# Side-chain swaps in a minibinder against an SCP domain-containing protein

The target was an SCP domain-containing protein from Rhipicephalinae.

Target sequence: MITIGGGGGMGGGGGGSSNEPLDFEGDFTPPMRKLQRQVLKHTNRYRRLHGVHTLKEDEKLNRYAQAWALMMAKMDRMQHRTRPLYGENLFMYWSSNMQAPITGRMPVKSWYDEIKLYNYNNPGFKSGTGHFTQLVWKDCRRLGTGVARSKKGTIYIASVYEPRGNIMGQFAEQVPRPISGGGGGDGSGGGSGGSAGRGGRGYNKRRHHRRRHRDDDYDE

Starting minibinder: MSREEVARRAARLTRELLREAVSRNEKNADAASEIRDFIRRNFGNEEADEEFLRVLAELYRSSERGREFVERFLESSPDGAEELEELIREE

A model of the two together, with the target as the first chain:
């Protein structure tokens, strides 16, 4: 405790009120697990579009994210952790139709669409682009996702990333452009566009298609 | 990096990001919170967060756009809202 008393009168009272749980001790239900898989799937789809390494789901990160999703649902307010250990993307959703489905595609698409505001000619942080840059951050490797519903029906989703992204000074290296011709060939032709040599970075997409199981909900 | 150097860099970046958002008349209520989260993650100390609040108070007083930007931030009852309101009143 310490440094609270030894810190020269800093008034460590803030510490007590900033108790942010680090772990979810409960069980994930099948719908929660489905959402986690969908978030991973669509995150990795976008990461492949940018030629960066795919992420692996991490159970410790799932529990960390779930603890925060529950806190946001309790507060009924979207808020970043004040003492984060990992990168963090948040999403909230409310509908008057309490039966409206939510899929893992929804938050990931919302996060990725911020690419429209990102300026590759001046890489760096700008409000309204940070979810996108975290999503495709080259050096991230692990992903965890949590979800909770508030008493008023608002859904809060947190995804966390390790190693974290959005590090000052690293955006140019860590946030590459999408691979051009996202379905088109490259490395051939035309000169490279020509005839038989039409292979490209995008063609590695074949391999990732075969690793993903589709389920009946068509979570595009 | 020394505490003073961290604080100085945090202050410069905070001013740059917040003033840029205000200058383009950013109306997204989350904009200030996203900037705050970015500053917290990159500087990791209470001094940087206190500087964030001070810059918001300055922007509140400096123009109608600044006032409206800060009011949108306050609508979510953010952590530090009472401190920010006090900083605004100190003038």
């Amino acid at each position: 405790m310490i440094t609270i008393g030894g810190g020269g009168g800093m008034g460590g009272g803030g510490g007590g009120s900033s108790n942010e749980p680090l772990d979810f001790e409960g069980d994930f239900t099948p719908p929660m697990r489905k959402l986690q898989r969908q978030v991973l799937k669509h995150t990795n789809r976008y990461r492949r579009l940018h030629g960066v390494h795919t992420l692996k789901e991490d159970e410790k990160l799932n529990r960390y994210a779930q603890a925060w999703a529950l806190m946001m649902a309790k507060m009924d307010r979207m808020q970043h952790r004040t003492r984060p250990l990992y990168g963090e993307n948040l999403f909230m959703y409310w509908s008057s139709n309490m039966q409206a489905p939510i899929t893992g595609r929804m938050p990931v698409k919302s996060w990725y669409d911020e690419i429209k505001l990102y300026n590759y000619n001046n890489p760096g942080f700008k409000s309204g682009t940070g979810h996108f840059t975290q999503l495709v951050w080259k050096d991230c490797r692990r992903l965890g996702t949590g979800v909770a519903r508030s008493k008023k029906g608002t859904i809060y989703i947190a995804s966390v990333y390790e190693p974290r992204g959005n590090i000052m000074g690293q955006f140019a290296e860590q946030v590459p452009r999408p691979i051009s011709g996202g379905g088109g060939g490259d490395g051939s032709g035309g000169g490279s566009g020509g005839s038989a040599g039409r292979g490209g970075r995008g063609y590695n997409k074949r391999r990732h298609h075969r690793r993903r199981h589709r389920d009946d909900d068509y979570d595009e | 990096m020394s505490r003073e150097e961290v604080a100085r860099r945090a202050a410069r970046l905070t001013r740059e990001l917040l003033r840029e958002a205000v200058s383009r008349n950013e109306k997204n209520a989350d904009a200030a919170s996203e900037i705050r989260d970015f500053i917290r993650r990159n500087f990791g100390n209470e001094e940087a967060d206190e500087e964030f609040l001070r810059v918001l108070a300055e922007l509140y007083r400096s123009s109608e756009r600044g006032r409206e930007f800060v009011e949108r931030f306050l609508e979510s009852s953010p952590d530090g809202a009472e401190e920010l309101e006090e900083l605004i009143r100190e003038e």

All structures and effects on binding described here were computational predictions, not measurements.

## Round 1

D37A+R41L+N42M ranked far worse than the starting design, which remained the parent. Binder Arg41 had formed a salt bridge with target Glu88 and a hydrogen bond to the Tyr86 backbone, while binder Asn42 had bonded to the target backbone at Asn166 and Met168. The hydrophobic replacements still packed but could not supply these bonds, a plausible cause of the decline. Binder Ala37 stayed against target His80.

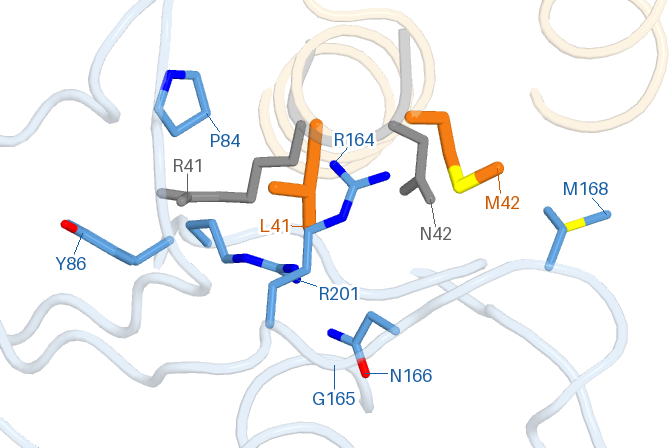
R41L and N42M near target Tyr86, Arg164, Asn166 and Met168, with the old binder laid onto the new pose (old side chains gray, new ones orange, target residues blue). In every panel, a dashed line is a polar contact in that particular model; the text follows the consensus of the predictions, so the two can differ.

## Round 2

A31P+R40W+R41H also ranked far below the parent. Binder His41 bonded to target Arg164 but lost the links to Tyr86 and Glu88, and Trp40 lay against target Arg83 and Pro84 instead of Thr82. Binder Pro31 made little contact, although proline may have strained helix 2.

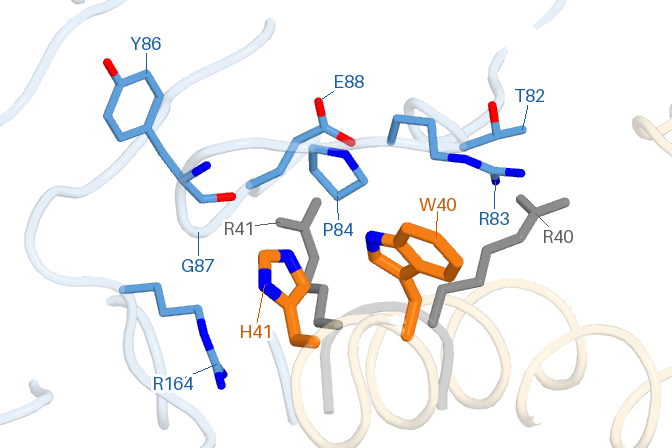
R41H and R40W beside target Thr82, Arg83, Pro84, Glu88 and Arg164.

## Round 3

L13V+E34R ranked far worse, and the binder could not be placed reliably. In the parent, Leu13 had rested on target Met168, and Glu34 had bonded to the backbone of target Gly128 despite lying near the similarly charged Glu114. Reversing that charge brought no evident benefit, but without a dependable structure neither swap could be singled out.

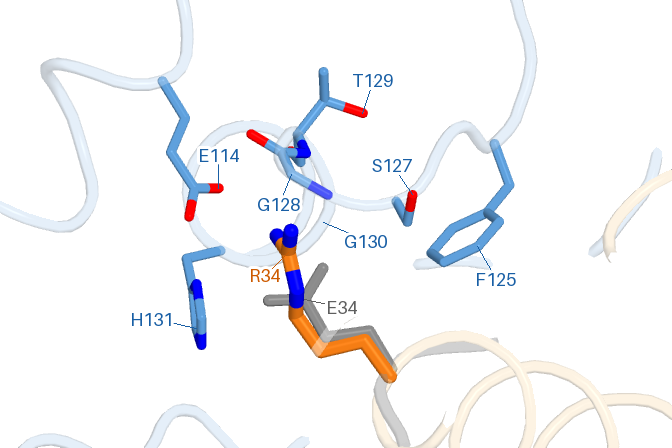
E34R near target Glu114, Gly128 and His131, with the variant laid onto the parent's pose.

## Round 4

F43M+S77L was expected to reduce affinity. Binder Met43 still touched target Met168, whereas Leu77 had no consistent partner. The binder moved, separating its Phe38 from target Asn166 and its Arg40 from target Thr82. The flexible methionine may have braced the interface less well than the ring.

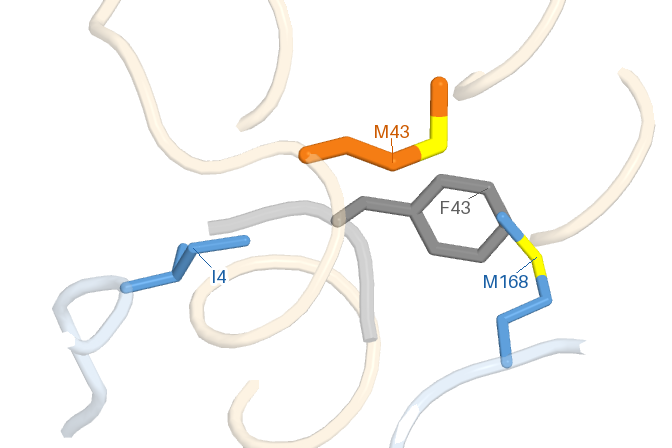
F43M with target Ile4 and Met168.

## Round 5

With E20L+A31Q, the design ranked worse. Binder Gln31 packed against target Ser127, while Leu20 gave up the faint contact of Glu20 with target Lys126. Removing an acid near a lysine may have been costly, but these small contact changes did not clearly explain the result.

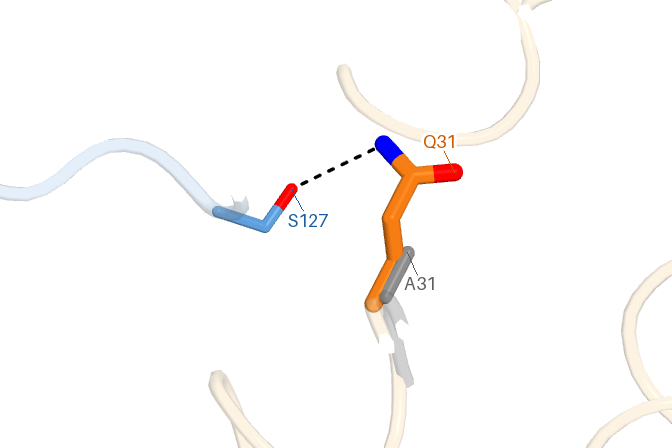
A31Q beside target Ser127.

## Round 6

R9K+L13Q+E34I+D37N ranked far worse and gave no trustworthy binding position. As in round 3, the binder had surrendered both Leu13, which packed on target Met168, and Glu34, which bonded to target Gly128. The repetition suggested that at least one mattered, though the swaps at binder positions 9 and 37 could also have contributed.

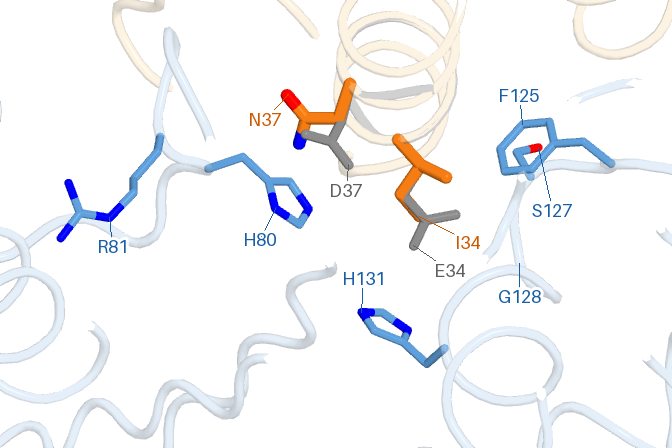
E34I and D37N near target His80, Gly128 and His131, with the variant laid onto the parent's pose.

## Round 7

D37F+R41N was expected to enhance affinity and became the new parent. Binder Asp37 had sat near target Glu88, acid against acid; Phe37 removed that pairing and spread across target His80, Pro84 and Glu88. As the binder shifted, Asn41 exchanged the old salt bridge for hydrogen bonds to target Arg164 and the backbone of Gly165 and Asn166. Its short amide apparently suited this loop, which Leu41 and His41 had not engaged in the same way. The two swaps' contributions could not be separated.

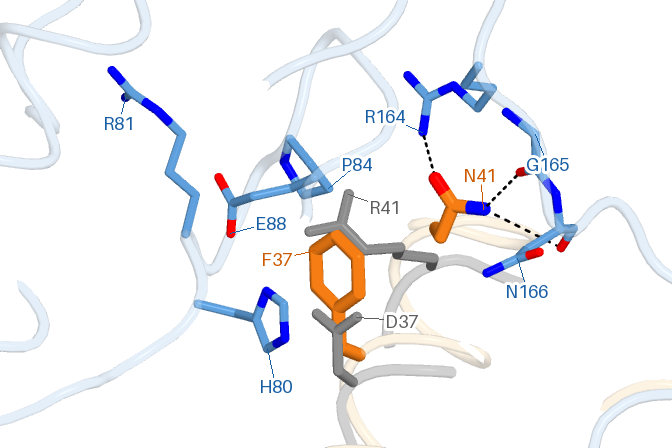
R41N and D37F among target His80, Pro84, Glu88, Arg164, Gly165 and Asn166.

## Round 8

A31L+F38L left the ranking essentially unchanged and was not retained. Binder Leu38 kept target Phe125 and Met168 but no longer reached Asn166 or Phe171. Binder Leu31 added packing on target Phe125 and Ser127, and the binder's Asn28 and Glu34 gained hydrogen bonds to that serine, perhaps offsetting the losses.

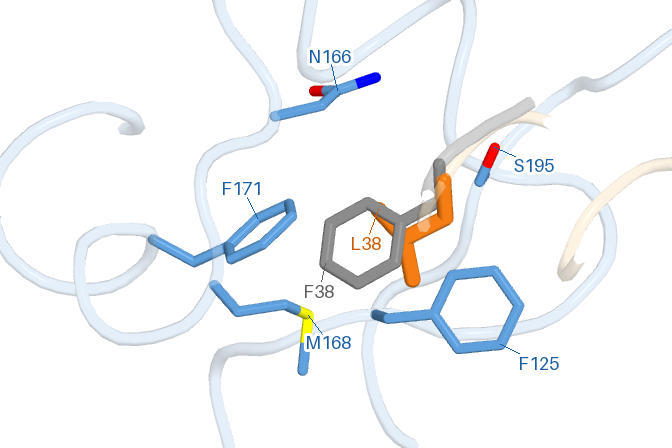
F38L with target Phe125, Asn166, Met168 and Phe171.

## Round 9

L17I+P78F ranked level with the parent, which stood. Binder Ile17 preserved the hydrophobic contact with target Phe125. Binder Phe78 reached target Arg77, but this extra packing brought no predicted gain.

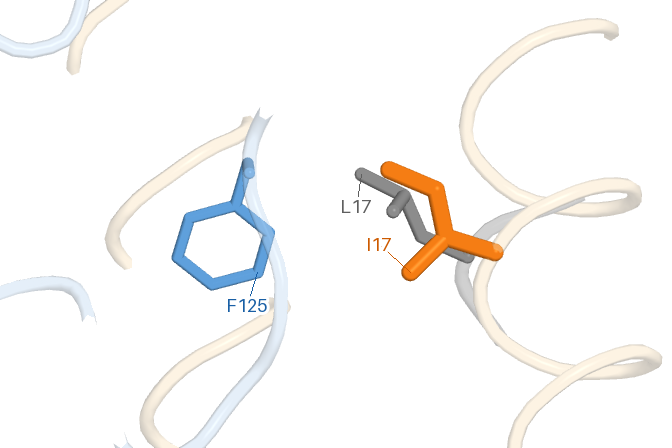
L17I against target Phe125.

## Round 10

E26I+F37L+F43L ranked worse. Binder Leu37 covered target His80 and Pro84 but missed Glu88, while Leu43 still met target Met168 and Ile26 remained peripheral. In the shifted complex, binder Glu34 left target Gly128 for His80, and binder Asn41 lost its bond to target Gly165. The smaller side chains may have seated helix 2 less well.

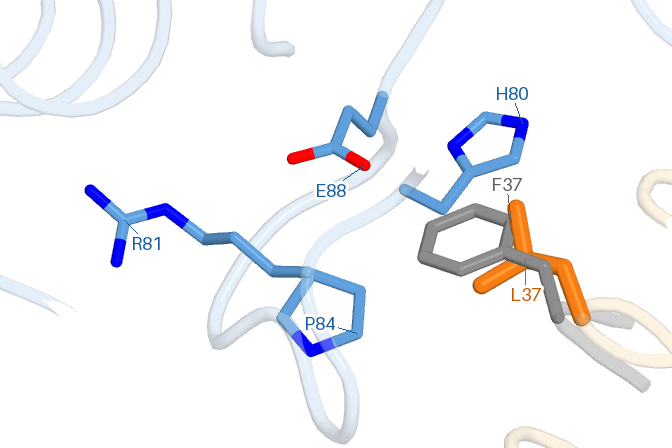
F37L with target His80, Arg81, Pro84 and Glu88.

## Round 11

A31H+S76H+D79I made no appreciable difference to predicted affinity and was set aside. Binder His31 bonded to target Ser127, Ile79 packed on target Gln79, and His76 only brushed target Arg77. Even a new salt bridge from binder Glu46 to target Arg83 did not lift the ranking.

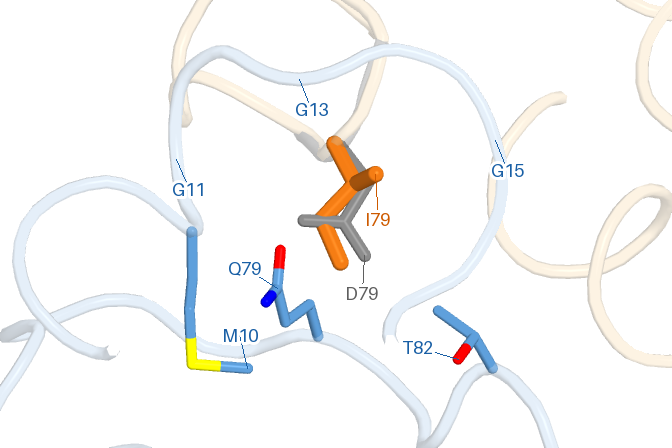
D79I near target Gln79 and Thr82, with the old binder laid onto the new pose.

## Round 12

F38Y+R40K ranked about the same, so the parent was kept. Both swaps were conservative: binder Tyr38 retained the ring's contacts with target Phe125, Asn166, Met168 and Phe171, and Lys40 still lay on target Thr82. The added hydroxyl appeared to be tolerated.

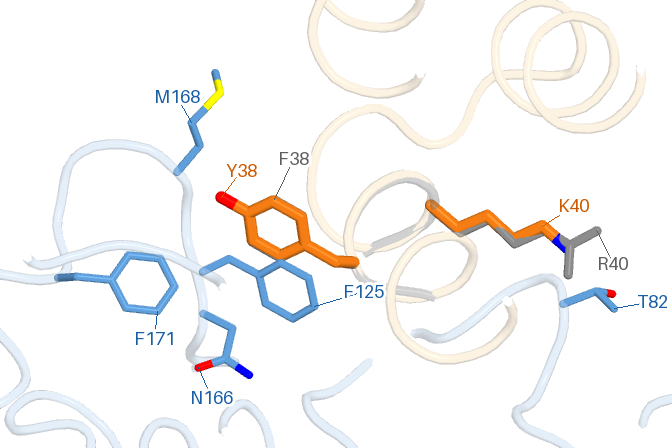
F38Y and R40K with target Thr82, Phe125, Asn166, Met168 and Phe171.

## Round 13

R24L+F37M+F43L was expected to reduce affinity sharply. Binder Met37 held only target His80, Leu43 lost steady contact, and Leu24 no longer grazed target Lys126 and Ser127. Bonds from binder Glu34 to target Gly128, and from binder Asn41 to target Gly165 and Asn166, also disappeared. This echoed round 10, suggesting that one or both phenylalanines helped align the polar contacts.

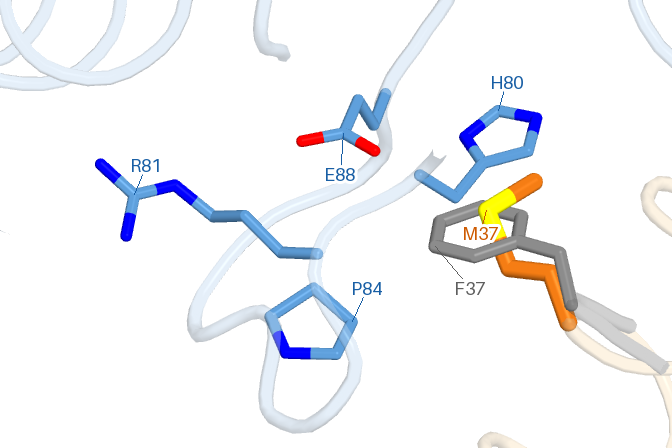
F37M with target His80, Arg81, Pro84 and Glu88.

## Round 14

I35V+R40L+E51A ranked better and replaced the parent. Binder Leu40 packed on target Thr82 as arginine had, so that contact evidently needed no charge. Val35 touched the target only lightly and Ala51 had no steady contact. The gain may have been indirect: after a shift, binder Glu20 packed on target Lys126, Arg24 bonded to the target Ser127 backbone, and Asp79 bonded to target Gln79.

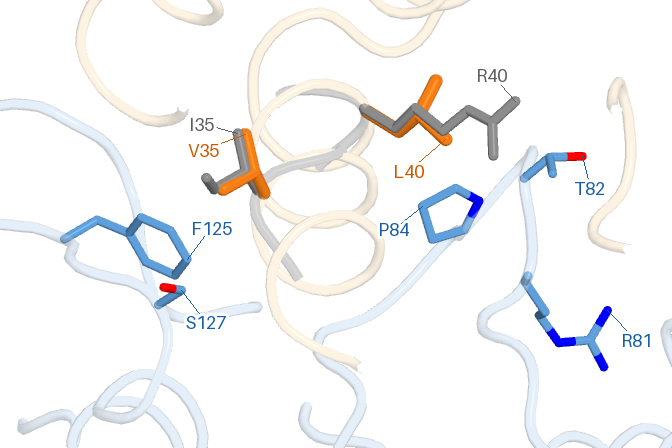
R40L and I35V with target Thr82, Pro84, Phe125 and Ser127.

## Round 15

E16A+D30H+S33G+S76T was expected to enhance affinity and was carried forward. Binder His30 packed against target Met78, which Asp30 had scarcely reached; a ring plausibly suited this nonpolar side chain better than a carboxylate. Ala16, Gly33 and Thr76 made little or no contact, and binder Arg24 stopped packing on target Lys126. His30 offered the clearest explanation but was not tested alone.

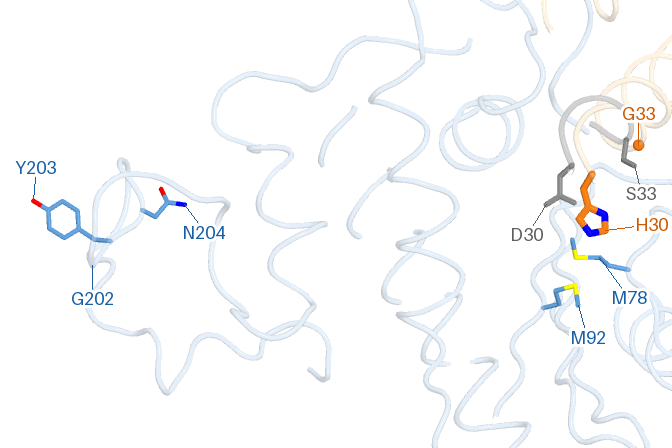
D30H and S33G near target Met78 and Met92.

## What the target favored

The best design combined the swaps of rounds 7, 14 and 15. It ranked far better than the start, with a confidently predicted interface.

Final minibinder: MSREEVARRAARLTRALLREAVSRNEKNAHAAGEVRFFILNNFGNEEADEAFLRVLAELYRSSERGREFVERFLETSPDGAEELEELIREE

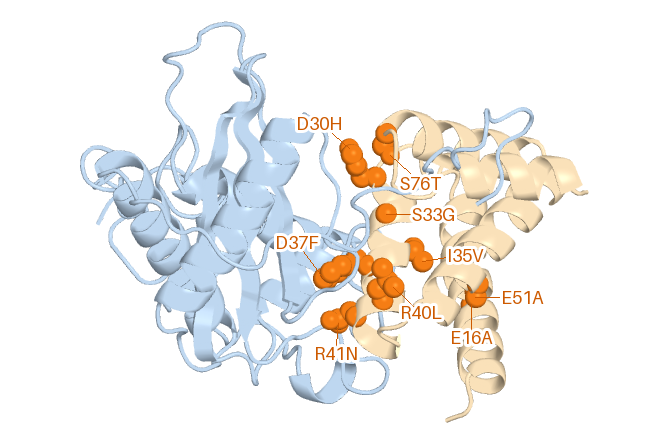
The final complex, with the target pale blue, the binder pale orange and side chains that differ from the start shown as orange spheres.

The predictions favored an interface carried by binder helix 2, with aromatic rings alongside short polar side chains. Phe37 covered target His80, Pro84 and Glu88. Phe38 lay among target Phe125, Met168 and Phe171, where tyrosine served about as well, and Phe43 rested on target Met168. The amides of binder Asn41 and Asn42 suited the target loop from Arg164 to Met168, and binder Glu34 bonded to target Gly128.

Around this core, the predictions favored binder His30 against target Met78, Leu40 against target Thr82, and leucine or isoleucine at binder position 17 against target Phe125. Binder Glu20 and Arg24 met target Lys126 and Ser127, while binder Ser77 and Asp79 supplied polar contacts to target Arg77 and Gln79.

Since swaps always came in combination, the cautions applied to groups of changes. The predictions disfavored designs that replaced the rings at binder positions 37 and 43 with leucine or methionine, made positions 41 and 42 hydrophobic, put proline and tryptophan into helix 2, or changed Leu13 and Glu34 together. Extra peripheral contacts often left the ranking unchanged, so preserving the core appeared to matter more than enlarging the interface.